# Side-chain replacements in a minibinder against a Panacea domain protein

The target was the antitoxin SocA-like Panacea domain-containing protein.

Target sequence: MAELRDIIAHILKTYPTRYDMSNARLTKLVYLSDWRHCLRTNSQISNIKWFFNNFGPFVWDIKDTAKENPHIFELETTTNMYGDQKTIFILNSKDYSPRLSEEEMKSIDHVINETKNLNWDQFIRLVYSTFPIASAERYTYIDLIEKAKEYMS

Starting binder sequence: KRRIVRILEYLLENLDLESAKKYLDSKDPEIRVAALFAYEVFNGLSKGISKEEILKKIEEAKEFILDYVSEGMTGVTAESIEDMVEAVREFLKQ

Here is the predicted structure of the unmutated complex.
Amino acid sequence: MAELRDIIAHILKTYPTRYDMSNARLTKLVYLSDWRHCLRTNSQISNIKWFFNNFGPFVWDIKDTAKENPHIFELETTTNMYGDQKTIFILNSKDYSPRLSEEEMKSIDHVINETKNLNWDQFIRLVYSTFPIASAERYTYIDLIEKAKEYMS
Amino acid sequence: KRRIVRILEYLLENLDLESAKKYLDSKDPEIRVAALFAYEVFNGLSKGISKEEILKKIEEAKEFILDYVSEGMTGVTAESIEDMVEAVREFLKQ
Repeated sequence: MAELRDIIAHILKTYPTRYDMSNARLTKLVYLSDWRHCLRTNSQISNIKWFFNNFGPFVWDIKDTAKENPHIFELETTTNMYGDQKTIFILNSKDYSPRLSEEEMKSIDHVINETKNLNWDQFIRLVYSTFPIASAERYTYIDLIEKAKEYMS
Repeated sequence: KRRIVRILEYLLENLDLESAKKYLDSKDPEIRVAALFAYEVFNGLSKGISKEEILKKIEEAKEFILDYVSEGMTGVTAESIEDMVEAVREFLKQ
């Protein structure tokens, strides 16, 4: 199990730099990484208690972690003249070394490689096709370890 | 009035928590987003939380949808989402 700040930092370092990393995309990448790791190892990388809302897995933990670690992360918001806002996650410290095990990094890197070339519709369809989301009732918490046991059995 | 706002107003005036849930998987993005807002209102009312707390939930839903729009979601615009927030604010004044 790893600290959420280290999962986020590794994703921000490794995900293709042509992307502005939104909260929605980052949240789904952490979800997919936790799910991949549960399938491979029967353990979650993060300690997030995943919640299924109207648009898939969503938690505030990731945004809160970035705010709590301003030496590592910055949240930058841009606004056009019509009030459109886009908040992105920026890694402030290139020298920060995430503390992740080899197996944890393998799970995260697999997810990055599987998703980096998908458009948004394909990405969200991938998320919704995962067993925990496809088998869950909306507005419930999802136990990914239990879902991995169920899926593998 | 924007179509999505008319849909939201209809949902708020005519449905309840359980019936609003049925629209959350609509293939129409305006209906899905309107249903999300209606659901958050009905869920908050059913839990007895204050108007102010319901509006905080609506702002969270707005931020979530704006991320989707910024990533390329079609059929809904950032401007239309702002109009939806105002429609909820007006509904809660009643």

All structures and binding outcomes described here were computed, and none rests on an experimental measurement.

## Round 1: R32->H

R32->H was compared with the starting design, and the predicted advantage in binding went to the variant. The starting design could not be placed reliably on the target, whereas the variant adopted a defined pose with H32, in helix 3, against target N54. The compact imidazole may have suited this polar site better than a long, charged arginine. The variant became the current lead.

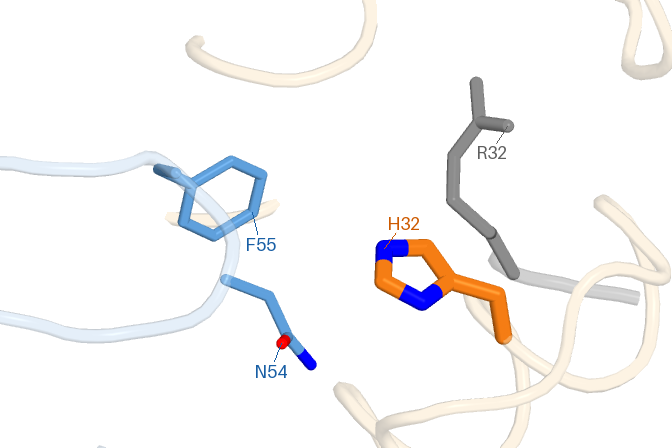
R32->H is shown with the old side chain in gray, the new one in orange, and target N54 and F55 in blue. Throughout, dashed lines are the polar contacts of just the one model drawn; some don't hold up in repeat predictions, and the text doesn't count them.

## Round 2: E71->I

E71->I was examined next and was predicted to reduce binding greatly. In the current lead, E71 of helix 4 formed a hydrogen bond with target S22 and a salt bridge with target R25 while resting against target W120. The variant had no dependable pose. Isoleucine can supply nonpolar surface but neither polar interaction, which probably explained the loss.

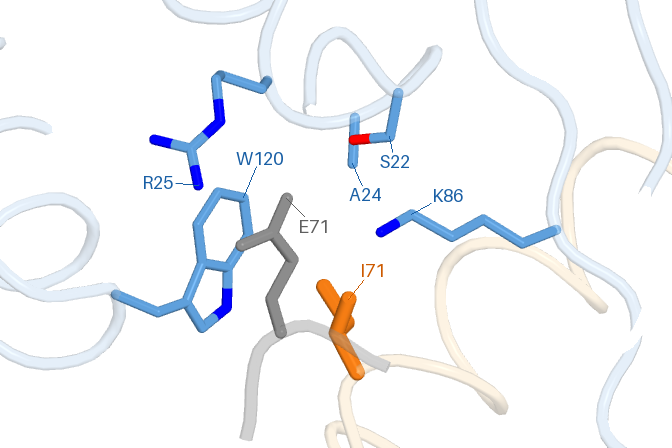
E71->I is shown with target S22, R25 and W120.

## Round 3: Y68->L/E71->V

With Y68->L/E71->V, modelled binding dropped sharply, and no convincing complex emerged. Binder Y68 had lain among target A24, F55, W120 and I124, hydrogen bonding to target K28 and the backbone of F55. Leucine lacks both the ring and the hydroxyl, while valine removed the carboxylate at binder position 71. Either replacement could have been damaging.

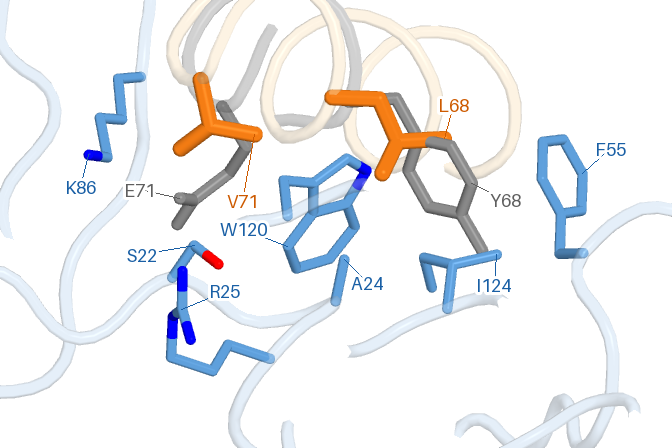
Y68->L/E71->V is superimposed on the earlier pose beside target A24, R25, F55, W120 and I124.

## Round 4: E60->D/E71->W

The E60->D/E71->W variant was predicted to be a worse binder than the current lead. Binder E60 had rested against target W60, a contact that the shorter aspartate might struggle to reach. Tryptophan at binder position 71 offered a broad aromatic face but no charge to pair with target R25. The variant's placement was uncertain, and the two effects could not be separated.

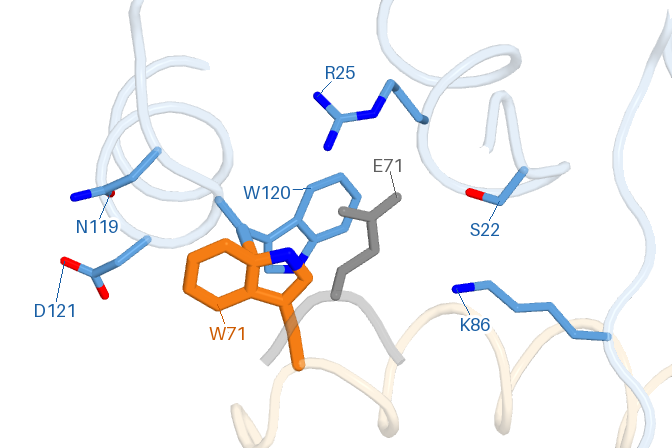
E71->W is shown with target S22, R25, K86 and W120.

## Round 5: D67->P

D67->P produced much weaker predicted binding and left the pose unresolved. Binder D67 had touched target S22 and A24 and hydrogen bonded to the backbone of target N23 and A24. A proline side chain cannot make those bonds. Because proline also lacks a backbone amide hydrogen, it may have distorted helix 4 immediately before binder Y68 and E71.

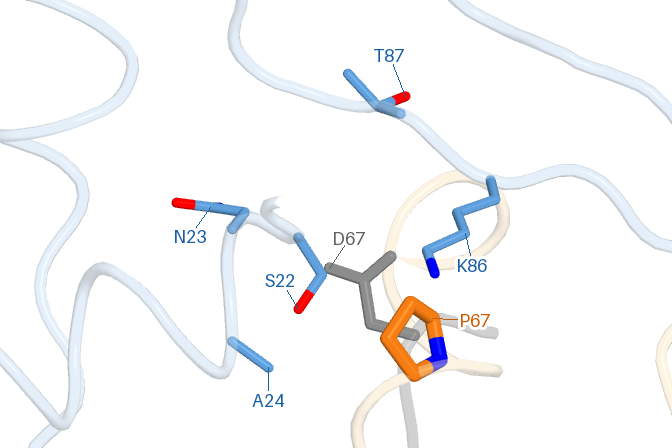
D67->P is overlaid on the earlier pose near target S22, N23 and A24.

## Round 6: E71->D

Modelled with the target, the E71->D variant appeared to be a weaker binder. Aspartate kept the negative charge but was one methylene shorter, and the complex was no longer well defined. Charge alone thus seemed insufficient: the reach of glutamate was probably needed to engage target S22 and R25 while lying against W120. The penalty was smaller than with isoleucine, consistent with some value in retaining the acid.

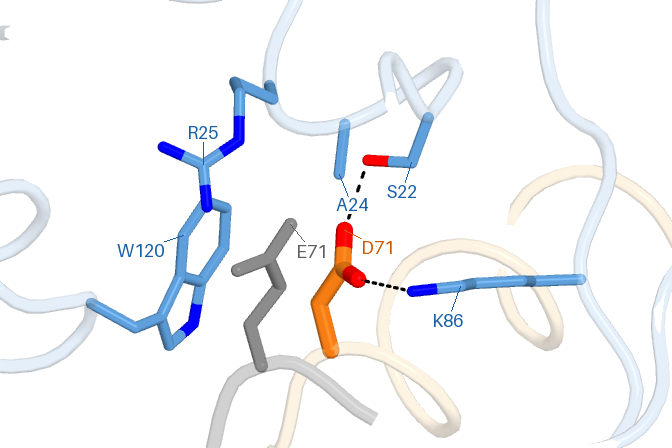
E71->D is shown with target S22, R25 and W120.

## Round 7: L36->I/E71->W

Between L36->I/E71->W and the current lead, the predicted advantage lay heavily with the lead. Binder L36, in helix 3, had contacted target F55, and a beta-branched isoleucine might fit that ring differently. Tryptophan again eliminated the charge that paired with target R25. With no trustworthy pose for the variant, the contribution of position 36 remained unknown.

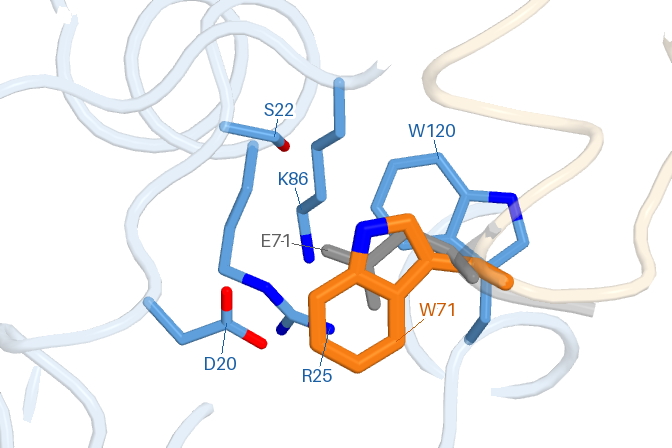
E71->W is superimposed on the earlier pose beside target D20, S22, R25 and W120.

## Round 8: H32->F/E82->D

H32->F/E82->D was predicted to reduce binding, and the variant could not be positioned with confidence. Binder H32 had lain against target N54, whereas E82, in helix 5, had made no persistent target contact. Phenylalanine kept an aromatic ring but lacked the nitrogens that may suit an asparagine neighbour. This was a plausible cause, although an indirect effect of D82 on its helix could not be excluded.

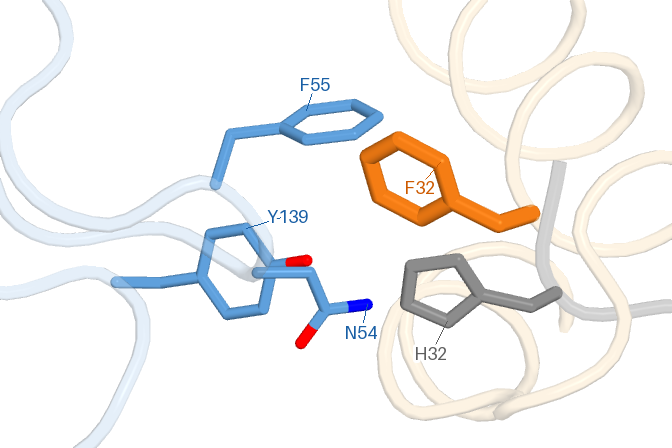
H32->F is shown with target N54, F55 and Y139.

## Round 9: E63->K

When E63->K was tried, computed binding dropped. Binder E63, in helix 4, had formed a salt bridge with the target lysine that shares its number, K63. The replacement turned a complementary pair into like charges, and the pose became uncertain. Loss of the attraction, perhaps compounded by repulsion, was the likely reason.

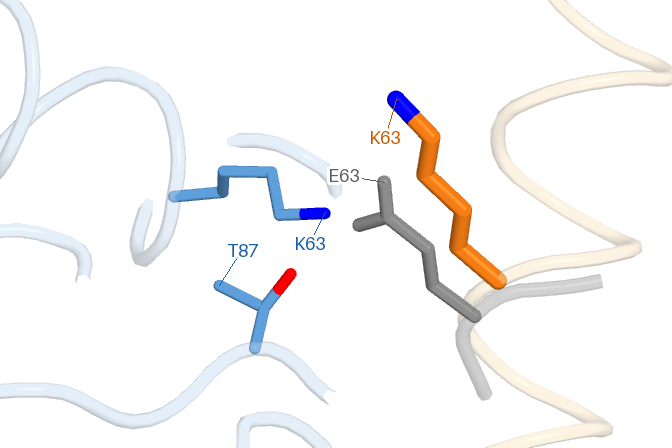
Binder E63->K is shown with target K63 and T87.

## Round 10: E63->F/Y68->F

The E63->F/Y68->F variant was predicted to be a far worse binder than the current lead and yielded no reliable complex. Phenylalanine at binder position 63 could not form the salt bridge to target K63. At position 68 it preserved the ring but removed the hydroxyl suited to hydrogen bonding with target K28 and the F55 backbone. Aromatic surface apparently did not compensate for the combined loss of polar groups.

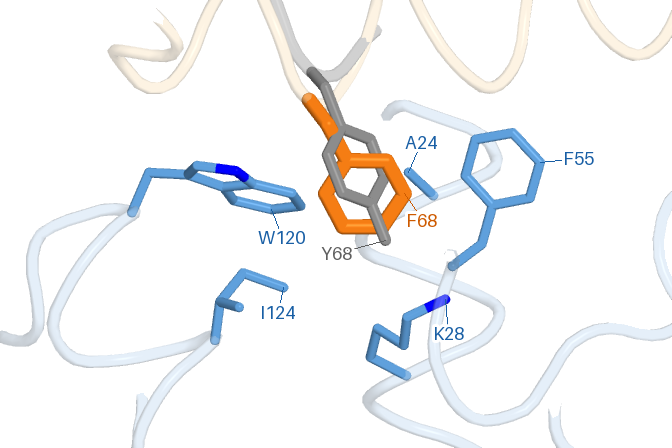
Y68->F is overlaid on the earlier pose among target A24, K28, F55, W120 and I124.

## Round 11: D67->I/E71->W

D67->I/E71->W resulted in much weaker modelled binding, with no settled pose. The acids at these binder positions had together engaged the target stretch from S22 to R25 through hydrogen bonds and a salt bridge. Bulky, largely nonpolar side chains probably left that stretch without suitable partners. The current lead still carried only R32->H.

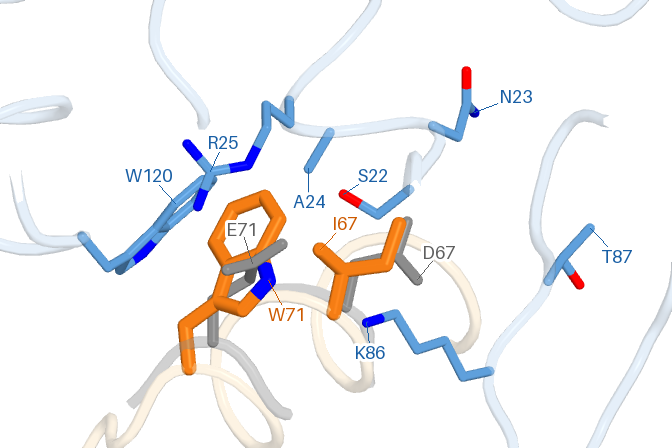
D67->I/E71->W is superimposed on the earlier pose beside target S22, N23, A24, R25 and W120.

## Round 12: L24->R/A61->V

In the model, the L24->R/A61->V variant seemed to bind more weakly, and its orientation was poorly defined. Binder L24, in helix 2, had leaned against target Y139, while A61, in helix 4, had only grazed target F55. Arginine may have been disfavored near target R138, and valine is less favorable in a helix than alanine. Neither replacement was tested alone.

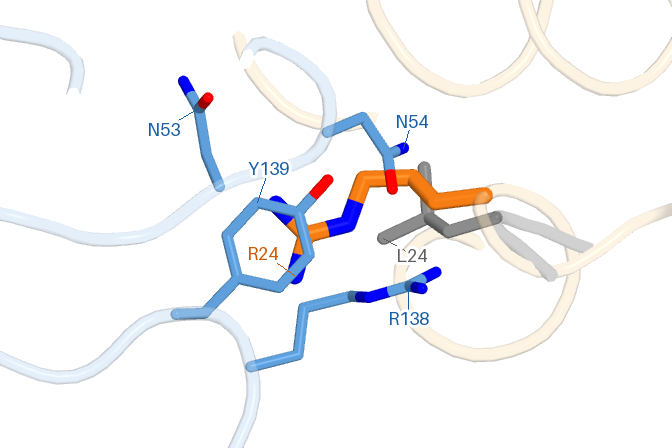
L24->R is overlaid on the earlier pose near target R138 and Y139.

## Round 13: L36->F/I65->S

Set against the current lead, L36->F/I65->S held the predicted advantage. Binder L36 had contacted target F55, and the larger F36 reached target N54 as well. Binder I65 had also lain against F55, which the smaller S65 only brushed. Elsewhere, binder L66 gained a contact with target D84. Enlarging one side chain while shrinking the other may have improved the fit around F55, but neither could be credited separately. Both were carried forward.

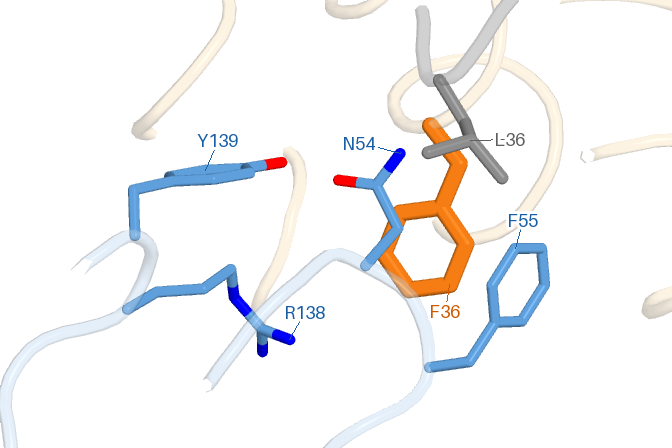
L36->F is shown with target N54, F55, R138 and Y139.

## Round 14: L24->S/F64->I

L24->S/F64->I was predicted to enhance binding greatly. Binder L24 had touched target R138 and Y139; S24 gave up R138 but stayed against Y139 and added a hydrogen bond to it. In helix 4, F64 had contacted target A24, F55 and F58, whereas I64 met an entirely aromatic set of F55, F58 and W60.

Contacts also shifted elsewhere. Binder H32 gained hydrogen bonds and packing with target N54, while binder D67 lost its contact with target S22 and its bond to the N23 backbone. The smaller side chains may together have let the binder settle differently against the target. Both replacements entered the current lead.

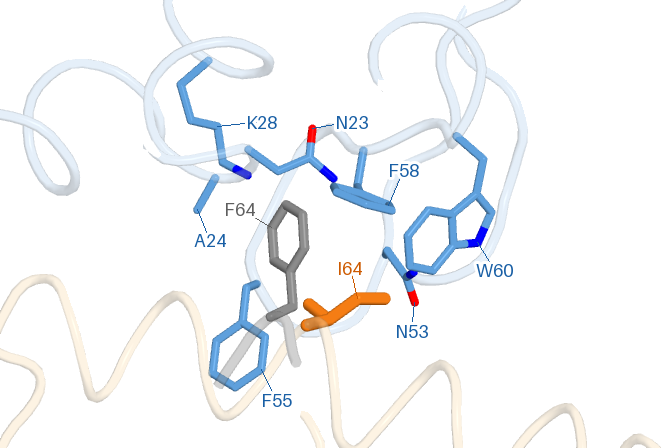
F64->I is shown with target A24, F55, F58 and W60.

## Round 15: H32->T/D67->K

With H32->T/D67->K, predicted binding fell steeply and the pose became unreliable. Binder H32 had been hydrogen bonded to both the side chain and backbone of target N54 and had touched F55, an arrangement threonine was probably too short to reproduce. Binder D67 had by then contacted only target A24, but lysine would have brought positive charge toward the region of target R25 and K86. Both replacements may have contributed.

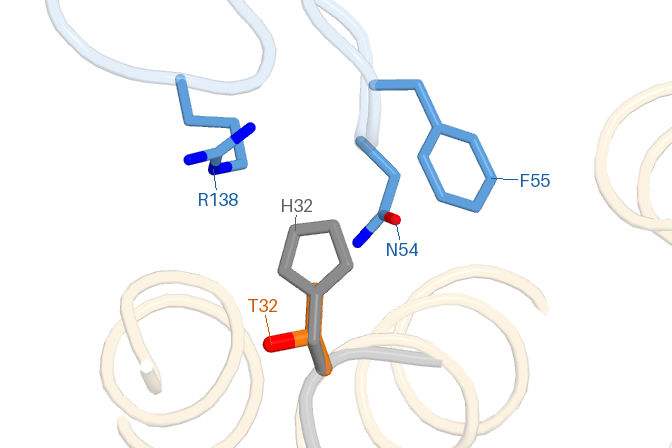
H32->T is superimposed on the earlier pose near target N54, F55 and R138.

## Round 16: E79->D

The E79->D variant was predicted to bind about as well as the current lead. Neither acid at this helix 5 position made a lasting target contact, which probably explained the tolerance. A hydrogen bond from the backbone of binder H32 to target N54 disappeared without evident cost. The replacement was not retained.

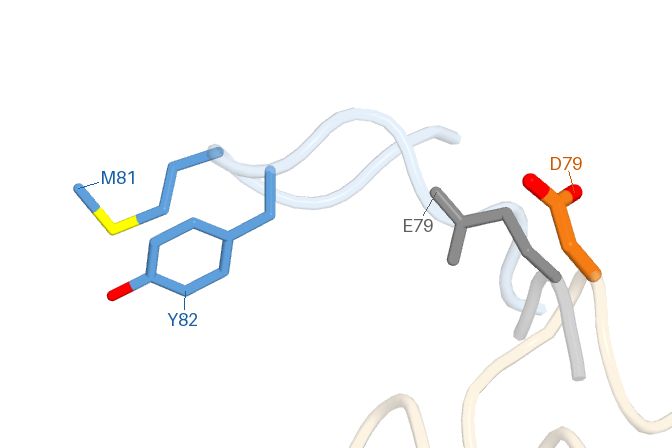
E79->D is shown with target M81 and Y82.

## Round 17: H32->S/S70->E

H32->S/S70->E gave much weaker computed binding. Binder S32 made only glancing contact with target N54 and lacked the hydrogen bonds of histidine. Binder V33, F36 and E63 also lost contact with target F55, N53 and W60, respectively.

By contrast, binder E70 kept the contact of S70 with target K86 and added a salt bridge to it. Binder E63 gained a hydrogen bond to target T87, and binder A78 reached target Y82. The losses around N54 plausibly outweighed these gains, although the replacements were not separated. Neither was kept.

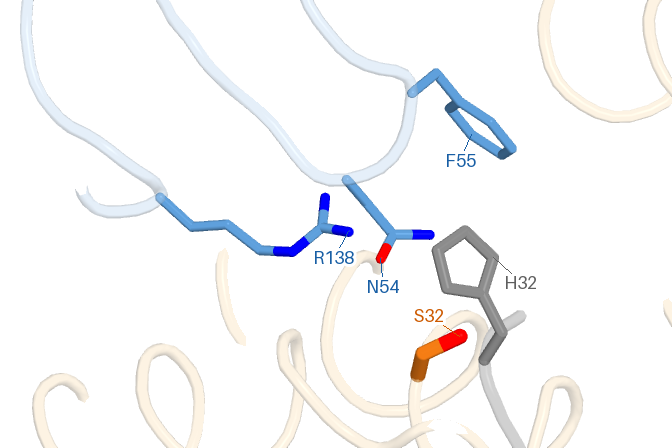
H32->S is shown with target N54, F55 and R138.

## Final design and target preferences

The best design was that of round 14, carrying L24->S/R32->H/L36->F/F64->I/I65->S. It had a confidently modelled interface and was predicted to bind far better than the starting design.

Final binder sequence: KRRIVRILEYLLENLDLESAKKYSDSKDPEIHVAAFFAYEVFNGLSKGISKEEILKKIEEAKEISLDYVSEGMTGVTAESIEDMVEAVREFLKQ

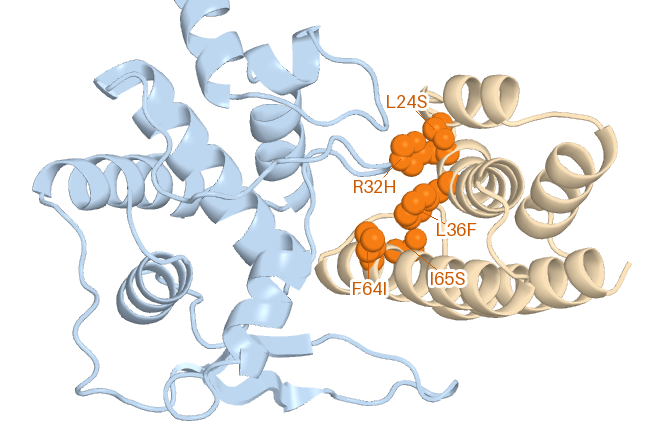
The final complex is shown with the target in pale blue, the binder in pale orange, and side chains differing from the start as orange spheres.

The predictions favored a binder that surrounded target F55 and met the nearby polar groups with complementary side chains. On helix 4, this meant glutamate at 71 for target S22, R25 and W120, glutamate at 63 for target K63, and aspartate at 67 beside target A24. Tyrosine at 68 combined nonpolar contacts with hydrogen bonds to target K28 and the F55 backbone, although it was never replaced alone. On helix 3, histidine at 32 was the preferred partner for target N54.

Other preferences were supported only in pairs. Phenylalanine at binder position 36 with serine at 65 suited the surface around target F55. Isoleucine at 64, against target F55, F58 and W60, was favored together with serine at 24, which hydrogen bonded to target Y139.

The predictions disfavored shortening binder E71 or making it nonpolar, reversing the charge at 63, and placing proline at 67. Every variant that gave up H32 or Y68 also fared worse.